User: How does a small helical protein grip a surface where greasy side chains lie among histidines, acidic loops and exposed backbone? The target is a SnoaL-like domain-containing protein from the Terrabacteria group, and the binder has 92 residues.

Target: MDTSLYDEVQEVYQELIKAWNNRDASRMAESFAEQGVQIGFDGSKVIGKTEIIAHVKPIFENHPTAPFVTKIKNIRPIGNHAAILHAIAGMIPPGEEDIEPNLNAHQTMVVSKVNSDWHIELFQNTPAQFHGRPELVEQMTEELNKVKKD

Starting binder: MDFRDAFDRLLRFLRNNGFYRPYREFRQFFERARSRGEFGADRDGRIELAREVRQFLRSLLAEHGDDISDESRERIERAFRRLEAIFAAFLI

Computed backbone of the complex, before any changes:
């Protein structure tokens, strides 16, 4: 993998996560392509920068939110102008010290490169509850806790 | 954990620890919200319900503060603030 591509895609992901953690709706939407798609934990789907702002801005203005703790698992180029990123994520509700395991997720990010800039085509935060396998939820939580301390 | 389970836990906590007036008032609030269909609302409606529950609970605990320790009040408020954030997390 080209180190430059890895670093650039990683930066796009980190800026998205930072925007949510800082409750900055405009900055969050800015990372998306004009027709970029966000699919939430509940399966809701939002298309486009304007719609993403309209989706998250009221959340940040009116409600407490839980910051993400994440770990990138893989970044893989798809040709020369796209990449896919997989991460695991947990969230720490405000006023808590620990990750809430019911919010554990696999995150998928697809990005495209246009005019030397990477933009998010898809960000999906998929529940990772592993029906029948609670030990897998615990393992993911433990892995994320190591990232939180380090 | 769903929203209804958190309500049931709070009702049980209030009843089991002798907070009978707050228990009855919160139970009536819960039943009014249910009869208005607010538990079946879309995701935005669930978040707003969580905020309303937290505000109502804050008012109830302020009115009955002599019956409830500061520690218990803080734990109850934290639990509902946490639930609100969990429901907001469903939208990301």
């Amino acid at each position: 993998m080209d180190t430059s591509l890895y670093d650039e895609v990683q930066e796009v992901y980190q800026e998205l996560i930072k925007a949510w953690n800082n409750r900055d709706a405009s900055r969050m939407a800015e990372s998306f392509a004009e027709q970029g798609v966000q699919i939430g934990f509940d399966g809701s789907k939002v298309i486009g920068k304007t719609e993403i702002i309209a989706h998250v801005k009221p959340i940040f203005e009116n409600h407490p939110t839980a910051p993400f703790v994440t770990k990138i698992k893989n970044i893989r180029p798809i040709g020369n102008h796209a990449a896919i990123l997989h991460a695991i994520a947990g969230m720490i509700p405000p006023g808590e010290e620990d990750i809430e395991p019911n919010l554990n997720a696999h995150q998928t990010m697809v990005v495209s490169k246009v005019n030397s800039d990477w933009h998010i085509e898809l960000f999906q935060n998929t529940p990772a509850q592993f029906h029948g396998r609670p030990e897998l939820v615990e393992q993911m939580t433990e892995e994320l806790n190591k990232v939180k301390k380090d | 954990m769903d929203f209804r389970d958190a309500f049931d836990r709070l009702l049980r906590f209030l009843r089991n620890n002798g907070f009978y007036r707050p228990y009855r008032e919160f139970r009536q609030f819960f039943e009014r919200a249910r009869s208005r269909g607010e538990f079946g609302a879309d995701r935005d409606g669930r978040i707003e319900l969580a905020r309303e529950v937290r505000q109502f609970l804050r008012s109830l605990l302020a009115e009955h503060g002599d019956d409830i320790s500061d520690e218990s009040r803080e734990r109850i408020e934290r639990a509902f603030r946490r639930l609100e954030a969990i429901f907001a997390a469903f939208l990301i």

Expert: It has to cover the nonpolar patches while leaving partners for the polar groups between them. All structures and binding effects here are computed, and only experiments could confirm them. Each trial is compared with the parent, the best design up to that point.

User: What does Ala85Glu + Phe90His do in the binder's fourth helix?

Expert: The predicted effect is negative, and the parent stays. Ala85 sits against the target's Pro64, Thr65 and Pro94, while Phe90 meets the target's Phe41 and Leu103. The variant cannot be placed reliably, so its contacts are unknown. Polar groups may suit these nonpolar spots poorly, but neither swap is tested alone.

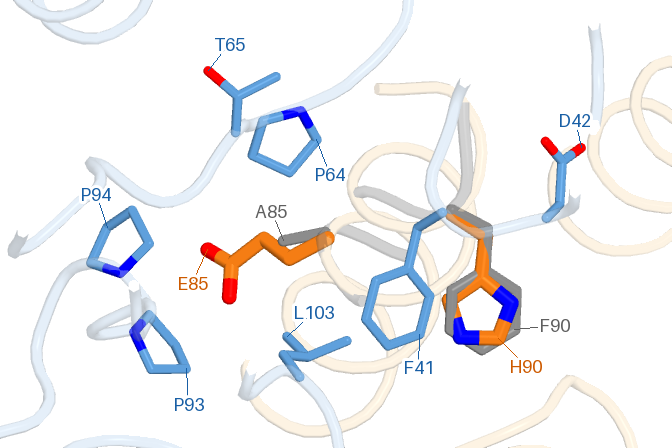
Ala85Glu + Phe90His near the target's Phe41, Pro64, Pro94 and Leu103, with old side chains gray, new ones orange and target residues blue. These views use one predicted model apiece and draw its polar contacts as dashes; only those that persist from model to model count as bonds in the text.

User: And Ile68Tyr, in a binder loop?

Expert: Predicted affinity increases, and this becomes the parent. Neither side chain touches the target consistently. Elsewhere, binder Arg9 gains a salt bridge to the target's Glu100, while binder Arg51 and Glu84 loosen against the target's His63. Any benefit is presumably indirect.

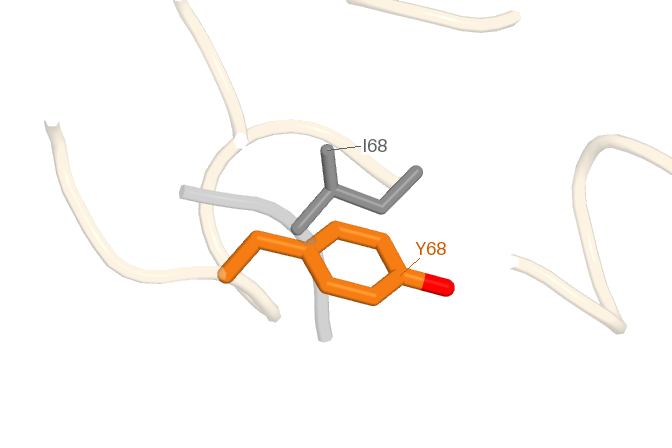
Ile68Tyr, with the old binder laid onto the new pose and no target residue close enough to draw.

User: What about Arg54Ser + Phe90Leu, in the third and fourth helices?

Expert: The pair is predicted to stabilize the complex, and both are kept. Arg54 lies along the target's Asn62 and His63, bonding to the former's backbone; serine instead hydrogen-bonds to His63. Leu90 keeps contact with the target's Phe41 and a backbone bond to Asp42, but gives up Leu103 and the backbone bond to Phe41. An aromatic ring seems dispensable here, though the credit cannot be divided.

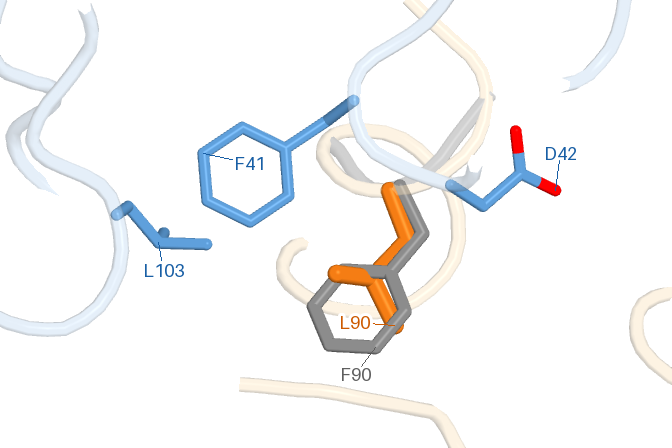
Phe90Leu beside the target's Phe41, Asp42 and Leu103.

User: How does Arg51Asp fare in the third helix?

Expert: Predicted affinity is essentially unchanged, so Arg51 stays. Arginine only grazes the target's His63, whereas aspartate hydrogen-bonds to it, to no evident advantage.

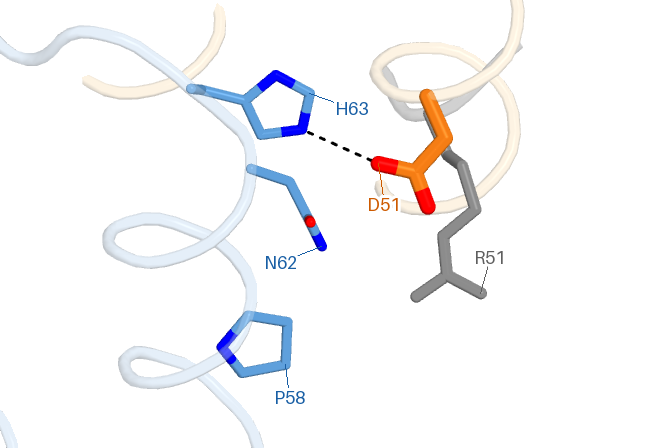
Arg51Asp near the target's Pro58, Asn62 and His63.

User: And Met1Phe, at the binder's N-terminus?

Expert: The predicted effect is positive, making this the parent. Methionine rests against the target's Asn102; phenylalanine also reaches Leu103. The ring plausibly covers more nonpolar surface, although binder Ile92 loses touch with the target's Phe68.

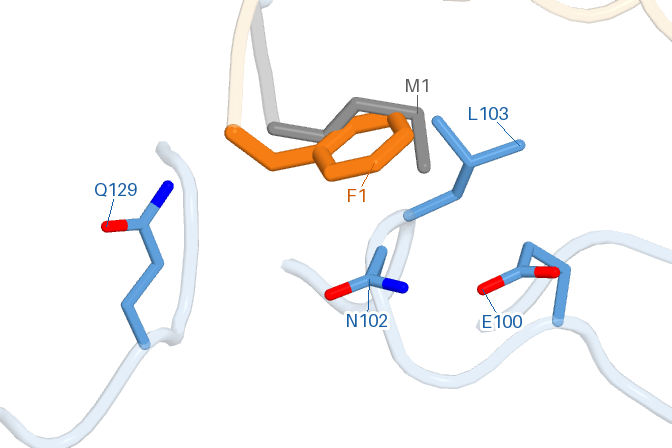
Met1Phe beside the target's Glu100, Asn102, Leu103 and Gln129.

User: What happens with Ala85Pro?

Expert: It is predicted to destabilize the complex severely and is dropped. Alanine nestles against the target's Pro64, Thr65 and Pro94, but the proline variant has no dependable placement. Proline lacks the amide hydrogen a helix needs, so it probably distorts this segment.

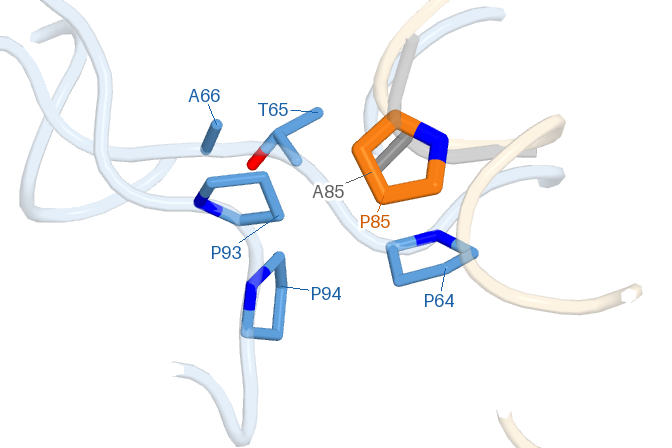
Ala85Pro near the target's Pro64, Thr65 and Pro94.

User: What about Arg43Ile + Leu91Tyr, in the third and fourth helices?

Expert: Predicted affinity decreases sharply, and the parent stands. Arg43 runs along the target's Ser44, Val46 and His55 and pairs with Glu51; isoleucine touches only Asp42 and Ser44. Tyr91 still meets the target's Ile59, but its backbone bond moves from His55 to Gln38. Losing arginine's reach and charge may hurt, as may the bulky phenol.

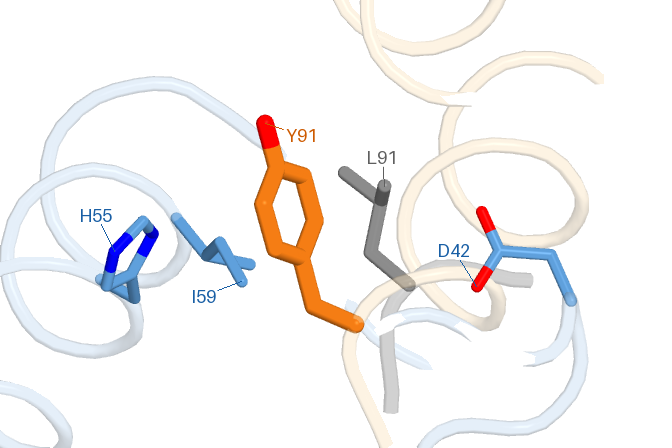
Leu91Tyr beside the target's Asp42, His55 and Ile59.

User: And Arg9Tyr, in the first helix, with Leu91Phe?

Expert: The predicted effect is neutral, and neither is kept. Position 9 trades its salt bridge with the target's Glu100 for a hydrogen bond to Asn102. Phe91 retains leucine's contacts and adds a backbone bond to the target's Gln38 and packing against His55, while binder Arg43 loses its salt bridge. A ring seems tolerable at 91, though gains and losses may cancel.

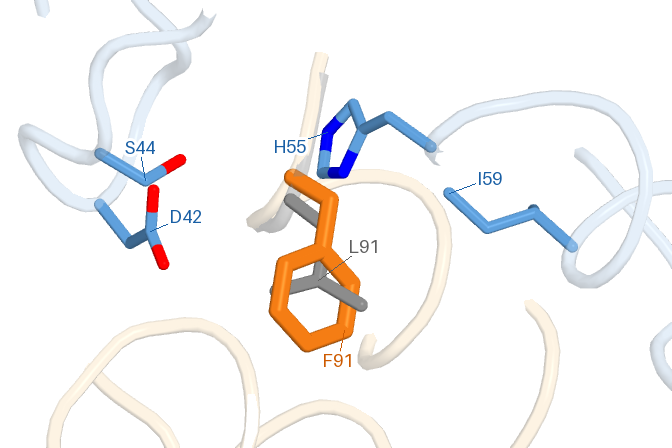
Leu91Phe beside the target's Ser44, His55 and Ile59.

User: What does Arg81Gln + Glu84Trp do in the fourth helix?

Expert: The predicted effect is strongly negative, so both are discarded. Both positions touch the target's Pro64 before and after, but binder Ala85 loses that proline and binder Ser54 loses its bond to the target's His63. Tryptophan may crowd this loop, although the glutamine could also contribute.

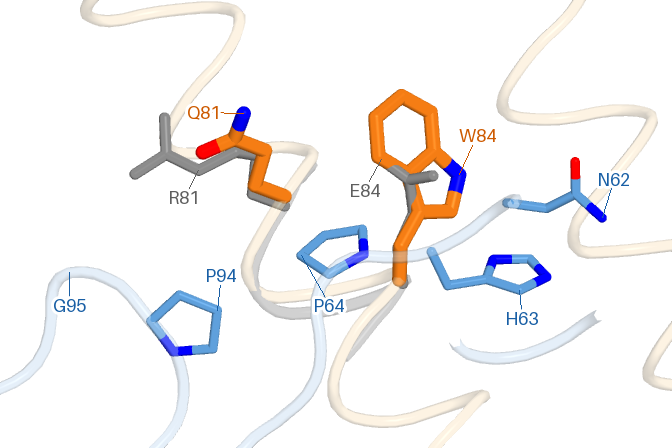
Arg81Gln + Glu84Trp near the target's His63, Pro64 and Pro94.

User: How about Phe1Trp?

Expert: Predicted affinity decreases, and Phe1 remains. Tryptophan keeps the target's Asn102 and Leu103 and adds a backbone bond to Gln129. Further off, binder Arg78 gains a salt bridge, Arg43 loses one, and Ala85 leaves the target's Pro64. The larger ring may shift the binder, but the local contacts don't explain the loss.

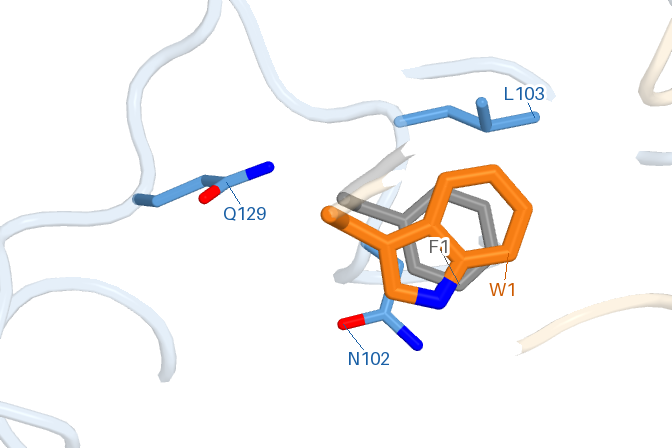
Phe1Trp beside the target's Asn102, Leu103 and Gln129.

User: And Ile47Leu, in the third helix?

Expert: This swap is predicted to stabilize the complex and is carried forward. Isoleucine just brushes the target's His55, whereas leucine settles against Ile59. Branching one carbon further out probably improves the hydrophobic fit.

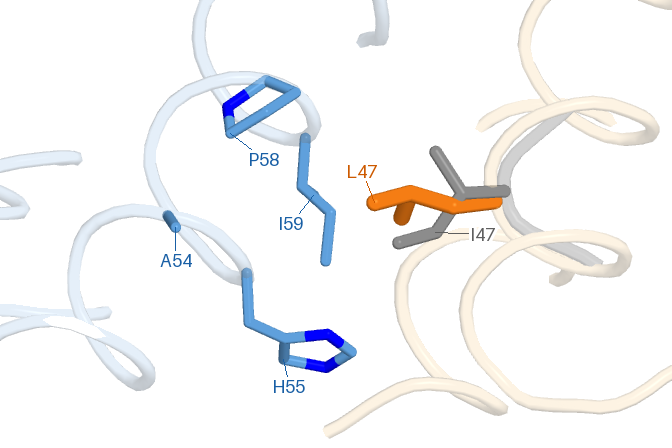
Ile47Leu near the target's His55, Pro58 and Ile59.

User: What about Glu84Asp + Ala88Val, a helical turn apart?

Expert: Predicted affinity increases, and both join the parent. Asp84 stays against the target's Pro64 and hydrogen-bonds to His63, a bond that binder Ser54 gives up. Ala88 makes only glancing contacts, while valine presses against the target's Ile59 and His63. The shorter acid may be better aligned and valine may fill a gap; their shares are unknown.

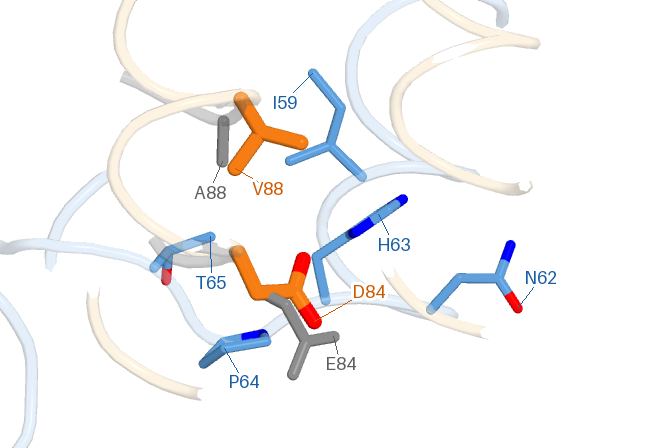
Glu84Asp + Ala88Val beside the target's Ile59, His63 and Pro64.

User: And Ser72Ala + Arg82Lys, in the fourth helix?

Expert: Predicted affinity holds level, and the parent is retained. Position 72 has no lasting target contact either way. Lys82 lies against the target's Pro93 and Glu96, as arginine does, but lacks its salt bridges to Glu96 and Glu100.

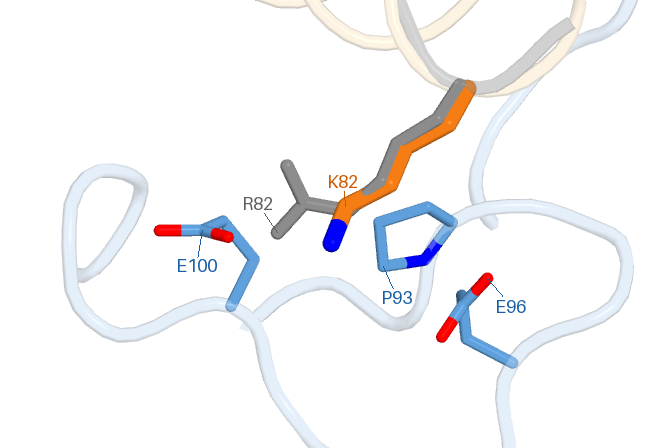
Arg82Lys near the target's Pro93, Glu96 and Glu100.

User: What does Arg51Asp do in the present parent?

Expert: Here the predicted effect is negative, so Arg51 stays. Aspartate again replaces a faint contact with a hydrogen bond to the target's His63. Binder Asp84 now bonds to that histidine, so the acids might compete, which would fit the earlier neutral result.

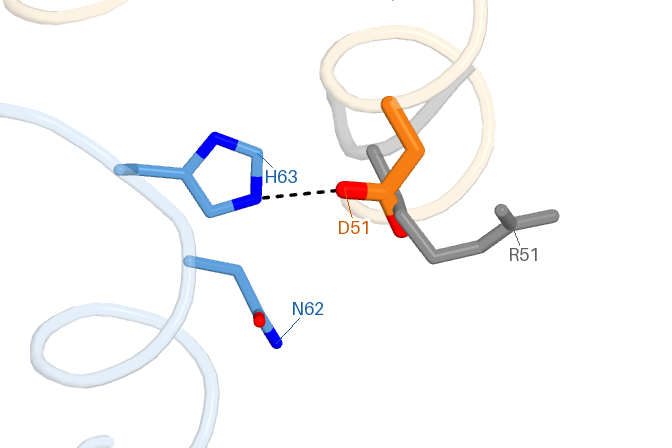
Arg51Asp beside the target's Asn62 and His63.

User: How does Ser54Lys + Arg81Ala fare?

Expert: It is predicted to destabilize the complex and is set aside. Serine now only skims the target, and lysine gains a bond to the backbone of its Asn62. However, Ala81 keeps the target's Pro64 without reaching Pro94. Binder Leu47 also leaves the target's Ile59, and binder Arg43 loses its salt bridge. These losses may outweigh the gain, with neither swap clearly responsible.

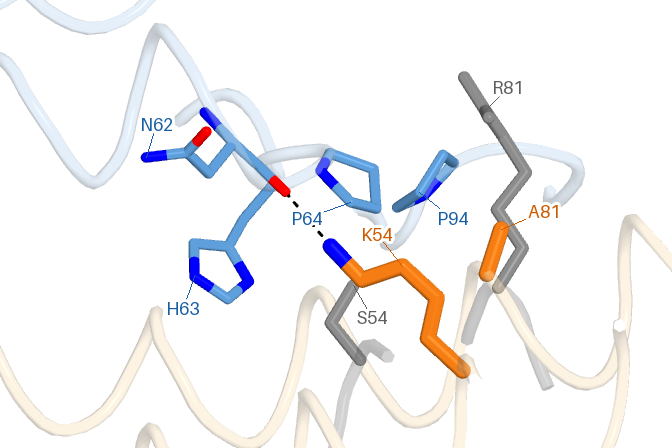
Ser54Lys + Arg81Ala near the target's Asn62, His63, Pro64 and Pro94.

User: And Ile92Val, at the binder's C-terminus?

Expert: The predicted effect is negligible, and Ile92 stays. Isoleucine touches the target's Trp20, Ile59 and Phe68; valine keeps only Trp20, which may be the contact that matters most.

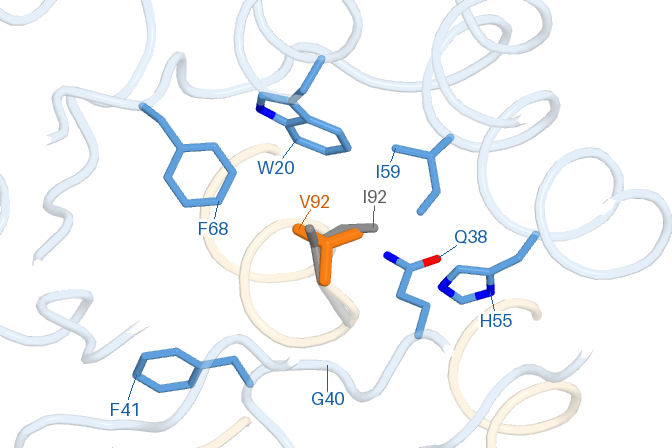
Ile92Val among the target's Trp20, Ile59 and Phe68.

User: What about Val88His?

Expert: Predicted affinity decreases steeply, so valine remains. Histidine still meets the target's Ile59 and His63 and even hydrogen-bonds to the latter. Yet binder Arg43 loses the target's Val46, Glu51 and His55. A larger polar ring may pry the third helix away from a spot that accommodates alanine or valine.

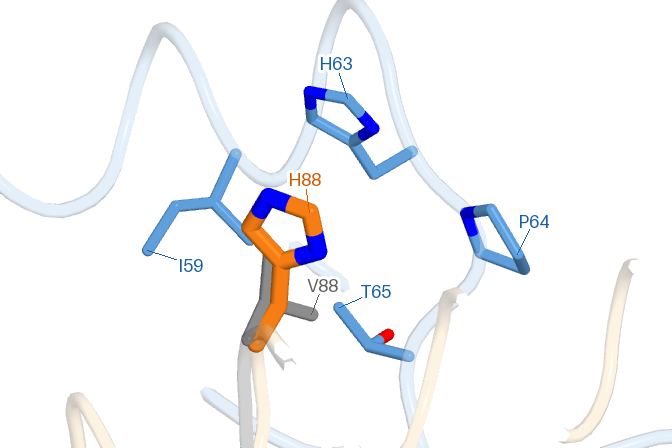
Val88His beside the target's Ile59, His63 and Pro64.

User: And Arg82Lys alone?

Expert: Predicted affinity hardly moves, and Arg82 is retained. Lysine again keeps contact with the target's Pro93 and Glu96 without the salt bridges, while binder Ile92 gains a backbone bond to the target's Phe41. Those salt bridges seem to contribute little, or their loss is offset.

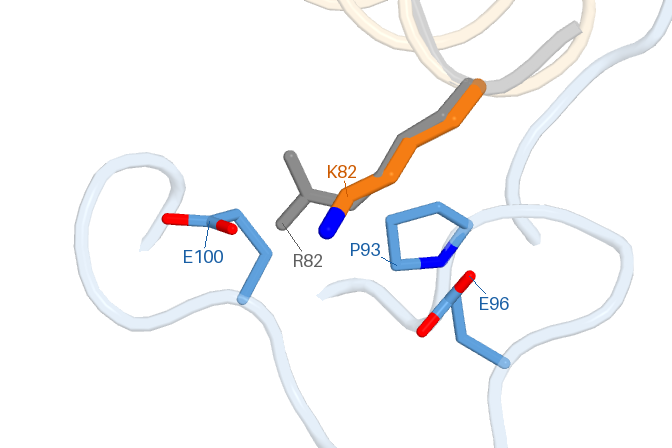
Arg82Lys beside the target's Pro93, Glu96 and Glu100.

User: Which design comes out best overall?

Expert: It carries Met1Phe + Ile47Leu + Arg54Ser + Ile68Tyr + Glu84Asp + Ala88Val + Phe90Leu. Its predicted affinity is far higher than the starting binder's, and its interface is modelled with confidence.

Final binder: FDFRDAFDRLLRFLRNNGFYRPYREFRQFFERARSRGEFGADRDGRLELAREVSQFLRSLLAEHGDDYSDESRERIERAFRRLDAIFVALLI

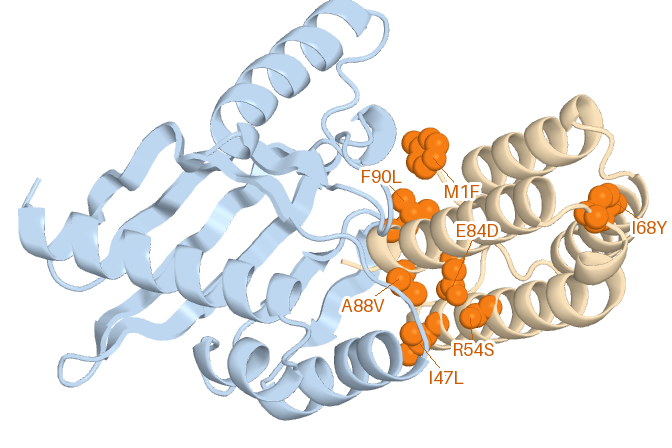
The final complex, with the target pale blue, the binder pale orange and side chains that differ from the start as orange spheres.

User: So what does this target want from a binder?

Expert: The predictions favor closely fitting nonpolar side chains, mostly on the fourth helix and its tail. Binder Leu47, Val88 and Leu91 gather around the target's Ile59, and isoleucine or valine at 92 reaches its Trp20. Binder Ala85 fits between the target's Pro64 and Pro94, Leu90 meets its Phe41, and Ala89 and Phe1 cover its Leu103.

Around that core, the favored design bonds the binder's backbone at 90 and 91 to the target's Asp42 and His55, and offers a short acid at 84 to its His63. Binder Arg43 pairs with the target's Glu51, and Arg81 spans its Pro64 and Pro94. At 82, arginine and lysine serve about equally. Tyr68 is favored too, without a direct contact.

The predictions argue against proline at 85, histidine at 88, tryptophan at 1 and aspartate at 51 alongside Asp84. Glu85, His90, Ile43, Tyr91, Trp84, Lys54 and a shortened side chain at 81 are suspect, but appear only in paired swaps. An added hydrogen bond often brings no predicted benefit, so preserving the overall fit appears to matter more.